# Fitting a nanobody to a helix on a putative pre-16S rRNA nuclease

An isoleucine sits on the surface of a helix, its greasy side chain flanked by a lysine one turn before and a glutamine one turn after. It belongs to our target, a putative pre-16S rRNA nuclease from a Gammaproteobacteria bacterium, and the binder facing it is a 120-residue nanobody. Every structure and binding outcome here is a computational prediction, not a measurement.

The target, possibly one domain of the full protein: MNYLGIDYGEVNYGFAIGNSITKNSTTYFSEKIASEKEALKFIENLIKEWDLKGIILGYPLNMDDTDSKLSLKVSKFKIACEQLFDIDVELEDERLTTWEAKEIMSDKNNLTDKKTTSHALAAKIILDTWLNKK

The starting nanobody: QVKLQQSGGGLVQPGGSLRLSCAASESISNFYVWGWYRQAPGNQRELVATIISDGLTGYADSVKGRFTISRDNAKNTVYLQMNNLEPGDTAVYYCNLIVMSEDPRPRHYWGQGTQVTVSS

In silico complex, binder last:
Amino acid sequence: MNYLGIDYGEVNYGFAIGNSITKNSTTYFSEKIASEKEALKFIENLIKEWDLKGIILGYPLNMDDTDSKLSLKVSKFKIACEQLFDIDVELEDERLTTWEAKEIMSDKNNLTDKKTTSHALAAKIILDTWLNKK
Amino acid sequence: QVKLQQSGGGLVQPGGSLRLSCAASESISNFYVWGWYRQAPGNQRELVATIISDGLTGYADSVKGRFTISRDNAKNTVYLQMNNLEPGDTAVYYCNLIVMSEDPRPRHYWGQGTQVTVSS
Repeated sequence: MNYLGIDYGEVNYGFAIGNSITKNSTTYFSEKIASEKEALKFIENLIKEWDLKGIILGYPLNMDDTDSKLSLKVSKFKIACEQLFDIDVELEDERLTTWEAKEIMSDKNNLTDKKTTSHALAAKIILDTWLNKK
Repeated sequence: QVKLQQSGGGLVQPGGSLRLSCAASESISNFYVWGWYRQAPGNQRELVATIISDGLTGYADSVKGRFTISRDNAKNTVYLQMNNLEPGDTAVYYCNLIVMSEDPRPRHYWGQGTQVTVSS
């Protein structure tokens, strides 16, 4: 079954598409999207194109476990996706996942593959982490 | 605590129309999602139509083109216009309201239910 990982941003979104059998995301990218309304439409098209069965959405808690301004926006985005698409949306704590993505990007020594950004990699790590929890 | 009061419903012949209403007891100034659900005897409750605070709507495939969700924010009310009703639309209809404020934990409210019966 195919799943969508999302690194939520106000403008820069990361997306990853992976499979529950292989437990790995092989398609990941970033997209600059000006509004949440446009982001929801973009996701609707991904759901149809890939026959997605669920969404894993990164949840950006502060390191002291308190909610951030962005975590509130993510929570609203989760509810919108669930209601509009009738699809399961799970939150994944991304505090360590975001740190891991930054480490990988800093080690790439200025690799500028257009398909590999910090947002795209964060989405991949979010989704792969969830896929490997079973 | 928000209370939801439903009105409308009743008995109608196939091909007929009904309009359901659901009014919230207080104004909603935050993020919200309205939903209409229905439950036929022996079935699980299913989402029929939804509208979120920015105006985007969604419909179950079984009602697309026949049902329309709408709202009147001044009256804190959501509506379900049901056209070309079929016997398969017979169910208890529930309105649902999801509200979020500064706390990212959503609050859920349910109406009392309204019977809709479509029979010849």

Numbering runs sequentially along each chain, without an antibody numbering scheme.

That isoleucine is the target's I79. At the start, the binder's CDR1 loop meets it through F31 and V33, and CDR3 through I98, M100 and P106. CDR2 covers the target's L84 with T50, I52 and L56, while the binder's P104 and R105 reach the target's D67. Each step makes replacements in the binder, working from the best design so far.

## Step 1: F31→L and I98→V

Shrinking F31 to leucine and I98 to valine scores far below the starting design. F31 originally rests on the target's K76 and I79, and I98 on I79 and Q83. The variant has no reliable docked position. Both replacements remove nonpolar surface beside I79, a plausible cause, but their effects cannot be separated.

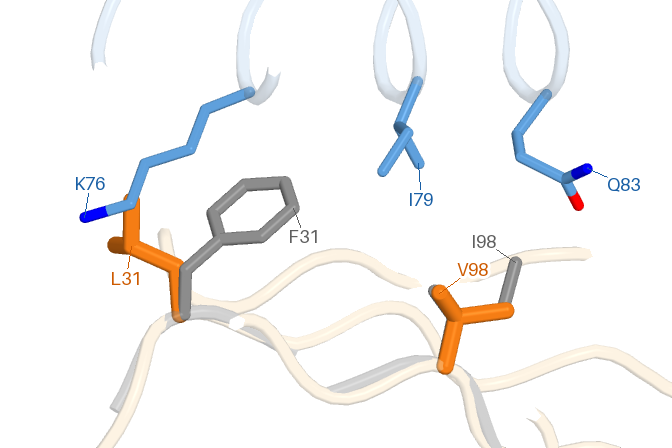
F31→L and I98→V overlaid on the earlier pose near K76, I79 and Q83, with old side chains gray, new ones orange and target residues blue. These views use one predicted model apiece and draw its polar contacts as dashes; the text counts only contacts that most of the models share.

## Step 2: F31→W

With F31→W alone, computed binding goes up, and the variant becomes the best design so far. Tryptophan touches the same target residues as phenylalanine, K76 and I79. Its broader ring probably covers more of the isoleucine and of the lysine's hydrocarbon stem, which offers a nonpolar surface despite the charged tip.

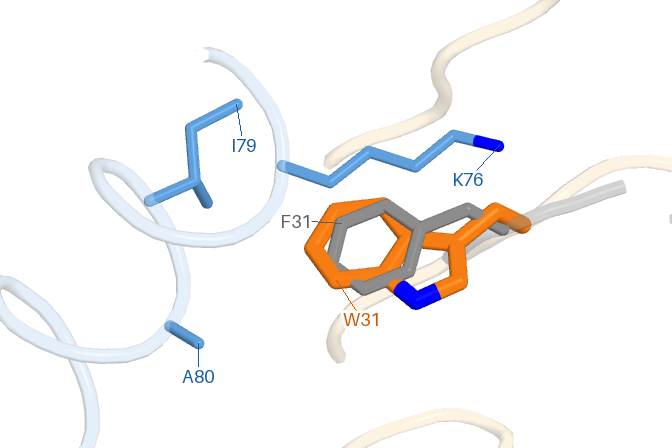
F31→W beside the target's K76, I79 and A80.

## Step 3: I98→G and P104→A

This CDR3 pair, I98→G and P104→A, is predicted to diminish binding sharply. I98 had packed against the target's I79 and Q83, and P104 against D67 and L72; now the model cannot place the binder with confidence. Losing a side chain and a rigid proline together may leave the loop both poorly packed and too mobile.

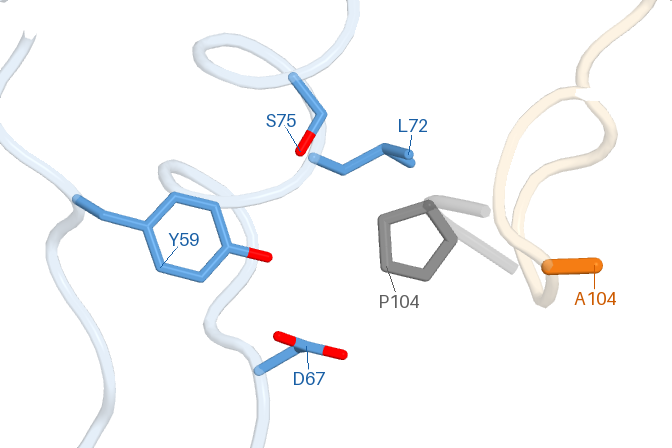
P104→A overlaid on the earlier pose, with the target's Y59, D67, L72 and S75.

## Step 4: T50→I

On its own, T50→I is predicted to be very harmful. The CDR2 threonine sits against the target's Q83 and L84, and with isoleucine no convincing complex forms. Extra hydrocarbon might seem a good match for L84, but the spot may be too tight, or Q83 may need a polar neighbor.

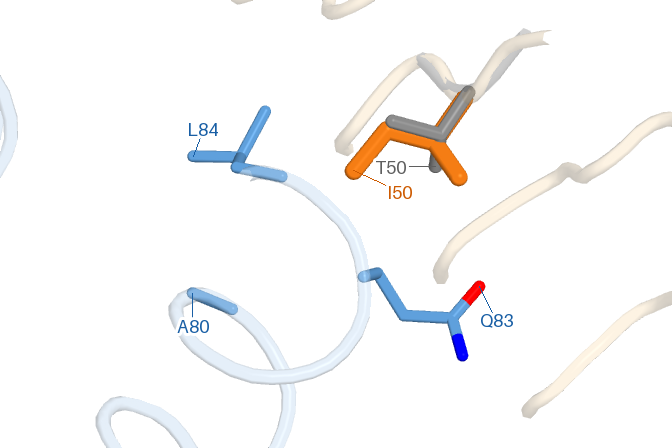
T50→I overlaid on the earlier pose, facing the target's A80, Q83 and L84.

## Step 5: I52→V and L56→V

Trimming I52 and L56 to valine scores below the best design so far. V56 still touches the target's K37 and L84. V52 keeps L84 but no longer reaches A80, and the binder's T50 loses L84. Shorter side chains seem to loosen CDR2's fit over this nonpolar patch.

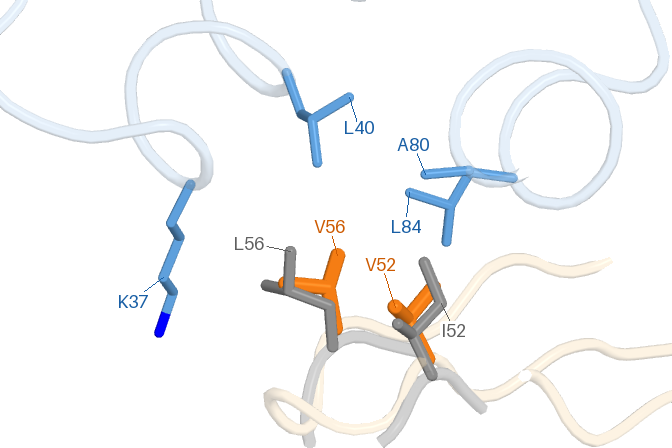
I52→V and L56→V among the target's K37, L40, A80 and L84.

## Step 6: W31→F and P104→E

Computed binding goes down when W31→F accompanies P104→E. F31 holds the target's K76 but loses I79, and E104 makes no lasting contact where proline had met D67 and L72. The binder's I52 also slips off A80. Its R105 regains a salt bridge to D67, present at the start, but that apparently cannot offset the lost packing.

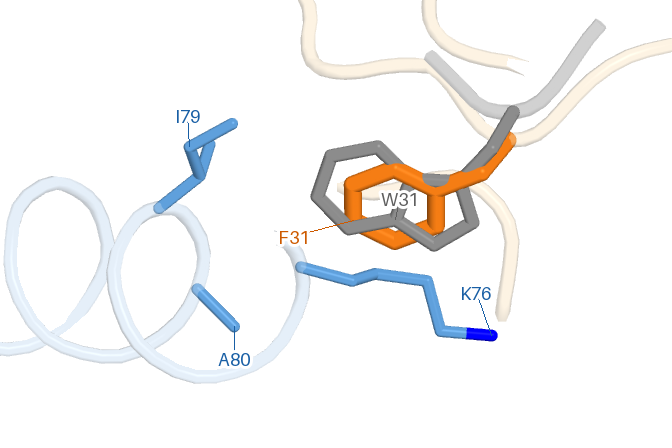
W31→F next to the target's K76, I79 and A80.

## Step 7: T50→Y, L56→V and P104→Q

Together, T50→Y, L56→V and P104→Q score far below the best design so far. The original residues touch the target's Q83, L84, K37, D67 and L72, and the variant's placement is too uncertain to show what survives. A bulky tyrosine could crowd position 50, as isoleucine may have, though the other replacements could also contribute.

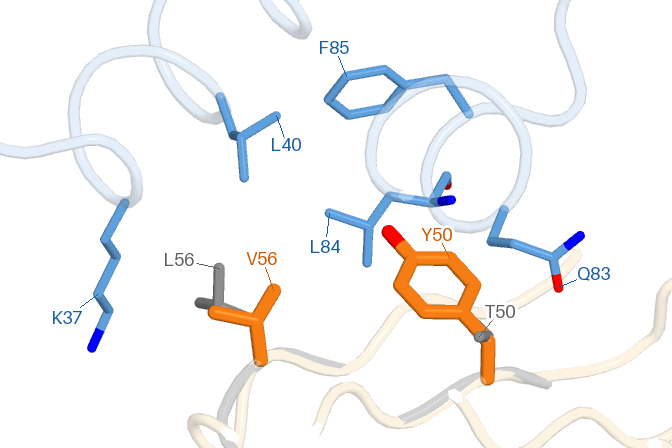
T50→Y and L56→V overlaid on the earlier pose, around the target's K37, L40, Q83, L84 and F85.

## Step 8: I52→T and M100→N

Introducing I52→T and M100→N is predicted to diminish binding greatly. I52 had covered the target's A80 and L84, while M100 lay along L72, S75, K76 and I79. No dependable binding geometry remains. Shorter, polar side chains are probably poor substitutes on these largely nonpolar surfaces.

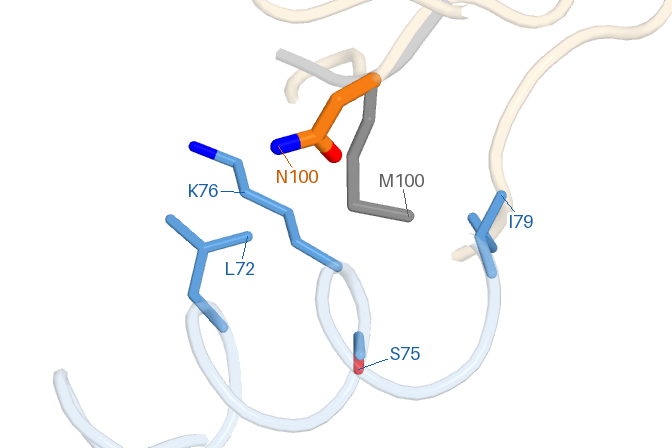
M100→N overlaid on the earlier pose, alongside the target's L72, S75, K76 and I79.

## Step 9: W31→D

Computed binding falls steeply with W31→D. The ring that lay on the target's K76 and I79 is gone, and the binder no longer docks convincingly. Aspartate could in principle pair with the lysine, but putting a charge beside I79 while removing the ring appears to cost much more.

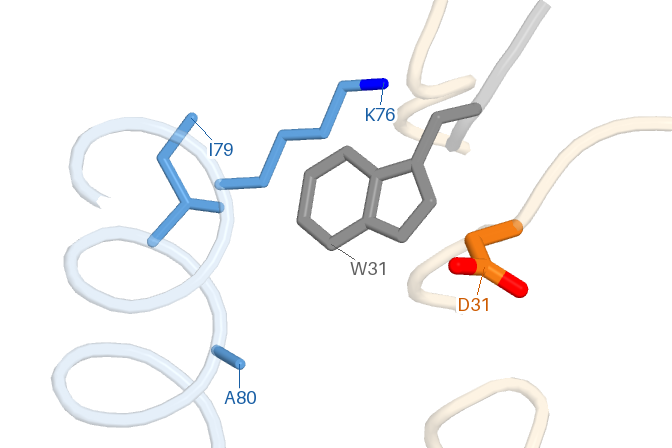
W31→D near the target's K76, I79 and A80.

## Step 10: G58→P and P106→L

The combination of G58→P and P106→L is predicted to be strongly harmful. G58 in CDR2 only grazes the target's L84, and P106 in CDR3 rests on I79. The variant yields no trustworthy complex. Adding one proline and removing another changes backbone freedom in both loops, which may matter more than the direct contacts.

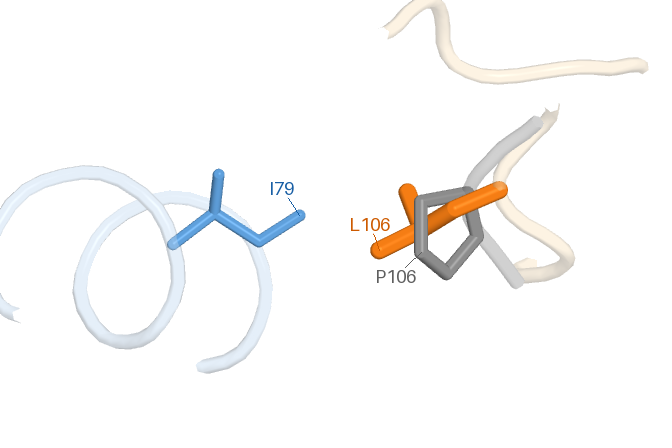
P106→L overlaid on the earlier pose, beside the target's I79.

## Step 11: L56→R, M100→S and P104→G

A variant carrying L56→R, M100→S and P104→G scores far below the best design so far, and its position on the target is unresolved. Arginine brings positive charge to where L56 met the target's K37 and L84. Serine and glycine remove much of the CDR3 surface that touched L72. Any of these could be responsible.

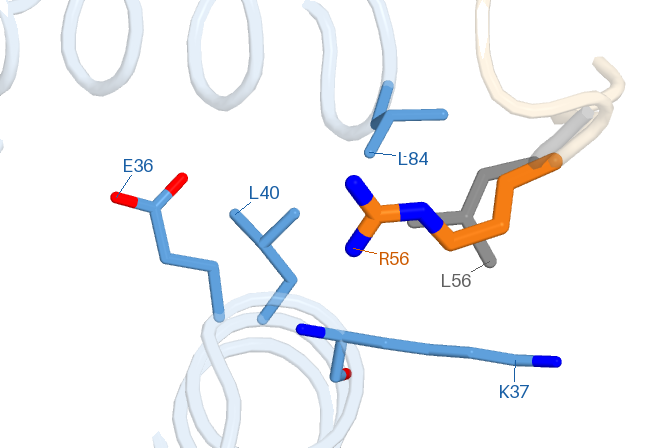
L56→R overlaid on the earlier pose, near the target's E36, K37, L40 and L84.

## Step 12: W31→V and S101→G

Pairing W31→V with S101→G is predicted to boost binding, and both carry forward in the new best design so far. V31 has no stable target contact. Instead, the binder's neighboring Y32 moves in, packing on K76 and I79 and hydrogen bonding to the K76 backbone. G101 merely brushes L72, as serine did.

The patch thus gets an aromatic cover from a different position, which may explain why tryptophan can be spared. Neither replacement can be credited alone.

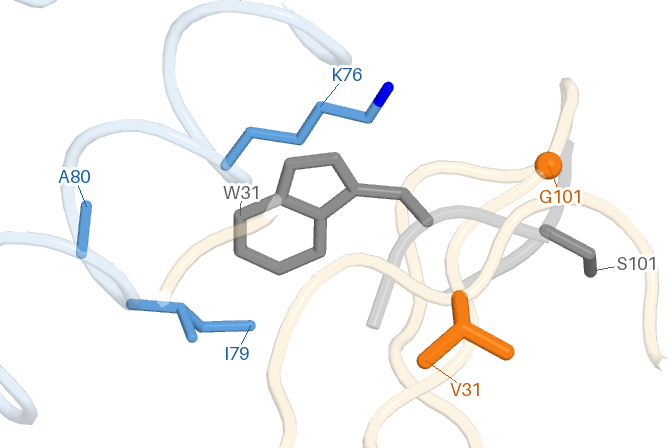
W31→V and S101→G, with the target's K76, I79 and A80.

## Step 13: I52→T, P104→E and P106→A

Computed binding drops a long way with I52→T, P104→E and P106→A, leaving no credible docked model. Threonine weakens the nonpolar surface facing the target's A80 and L84, and glutamate puts a negative charge near D67. P106 hardly touches I79 by now, so any cost of replacing it may lie in loop shape.

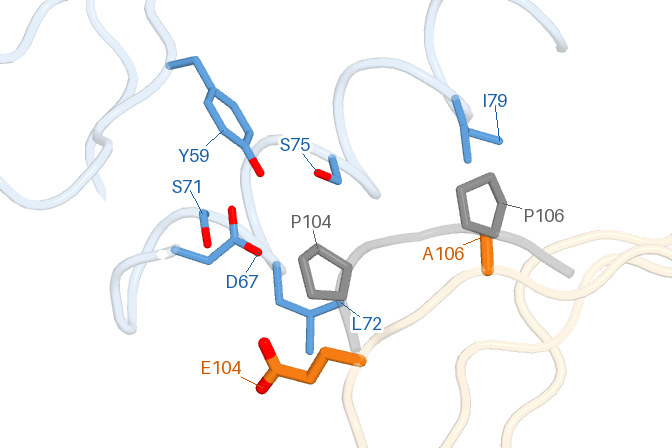
P104→E and P106→A overlaid on the earlier pose, near the target's D67, L72, S75 and I79.

## Step 14: Y32→W and D54→P

With Y32→W and D54→P, the design scores below the best design so far. W32 keeps tyrosine's hydrogen bond to the target's K76 backbone and its packing on K76 and I79, but gives up A80. P54 loses aspartate's contact with K37, and a hydrogen bond from the binder's T50 to Q83 disappears. The larger ring adds no partners, and proline may distort CDR2.

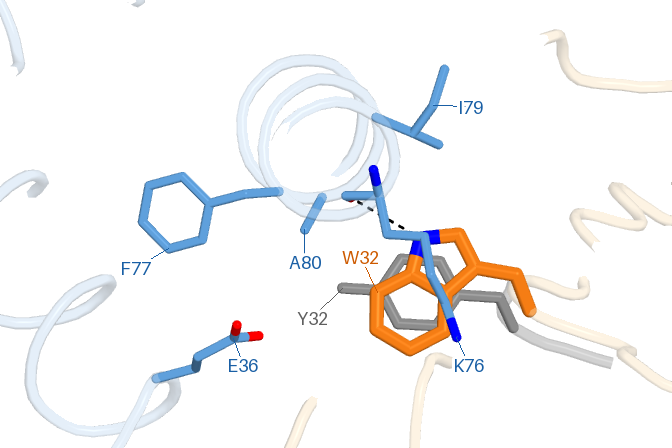
Y32→W beside the target's K76, F77, I79 and A80.

## Step 15: D54→N

The lone replacement D54→N is predicted to be severely harmful. D54 lies against the target's K37, and with asparagine the model finds no arrangement it can trust. Lost attraction to the lysine is conceivable, but no salt bridge was present, and the contacts do not explain so large a drop.

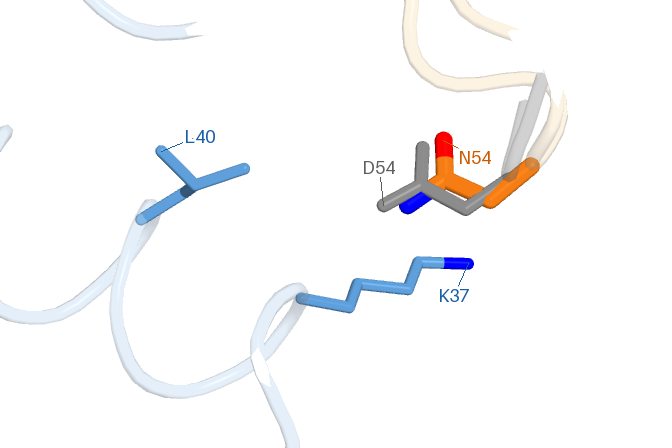
D54→N overlaid on the earlier pose, by the target's K37 and L40.

## Step 16: I98→A and P104→D

Making I98→A and P104→D sends computed binding far down, with no well-defined complex. In the best design so far, I98 only skims the target's I79 and Q83, whereas P104 packs on D67 and L72. Repulsion between the new aspartate and D67 is plausible, although I98 may also support the loop.

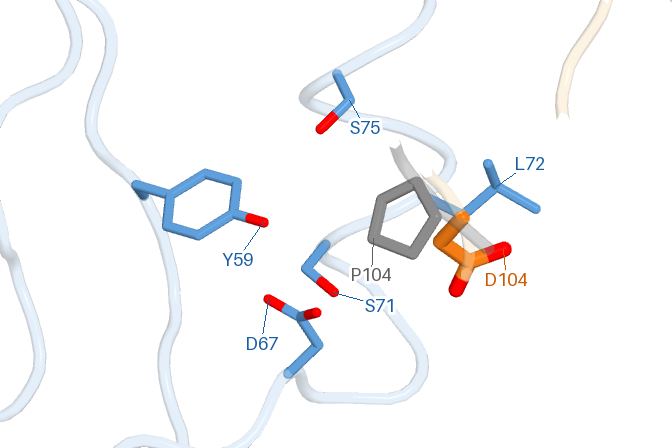
P104→D overlaid on the earlier pose, among the target's Y59, D67, S71, L72 and S75.

## Step 17: N30→D, V31→W and D54→N

The trio N30→D, V31→W and D54→N scores above the best design so far, and all are kept. W31 returns to the target's K76 and I79 as Y32 withdraws from them. N54 forms a backbone hydrogen bond with K37, and the binder's I98 settles against Q83. D30, like the asparagine before it, has no steady target partner.

D54→N alone was predicted to be very harmful in step 15, so its effect evidently depends on CDR1, and charge at position 54 cannot be the whole story. No single replacement can claim this gain.

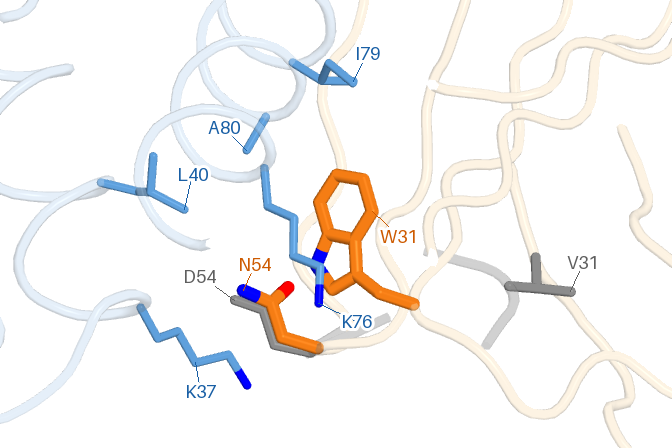
V31→W and D54→N, with the target's K37, L40, K76, I79 and A80.

## What this target wants from a binder

The overall best design comes from step 17: QVKLQQSGGGLVQPGGSLRLSCAASESISDWYVWGWYRQAPGNQRELVATIISNGLTGYADSVKGRFTISRDNAKNTVYLQMNNLEPGDTAVYYCNLIVMGEDPRPRHYWGQGTQVTVSS

It differs from the start by N30→D, F31→W, D54→N and S101→G. Its predicted binding is far better, though confidence in the modelled interface is only moderate.

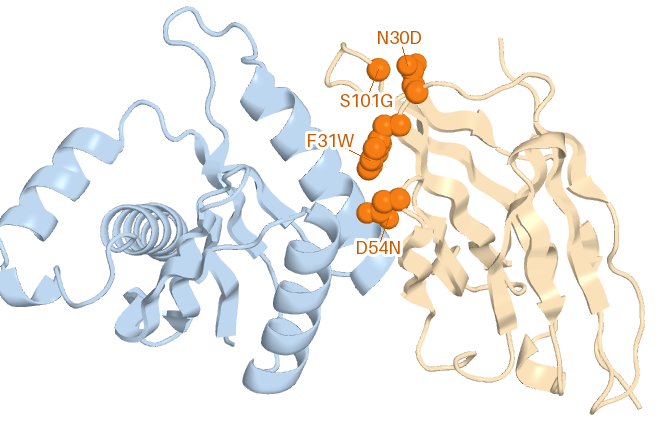
The final complex, with the target pale blue, the binder pale orange and side chains that differ from the start as orange spheres.

The predictions favor an aromatic ring over the target's K76 and I79. Binder W31 supplies it, or Y32 in the design with V31 and G101. Avoid aspartate at 31.

Around the target's A80, Q83 and L84, they favor a small, polar T50 beside full-length nonpolar I52 and L56. Both larger residues tried at 50 came with steep predicted losses. The binder's V33 and framework L47 also pack on Q83, and framework Y37 hydrogen bonds to it, though none of these was varied. Near the target's K37, N54 is favored only in company with D30 and W31.

In CDR3, the predictions favor keeping I98 against the target's I79 and Q83, M100 along L72, S75 and K76, P104 by D67 and L72, and P106 on I79. These were only replaced in combinations, so their individual importance is uncertain. Still, every variant that shortened them, made them polar or removed one of the prolines had lower computed binding.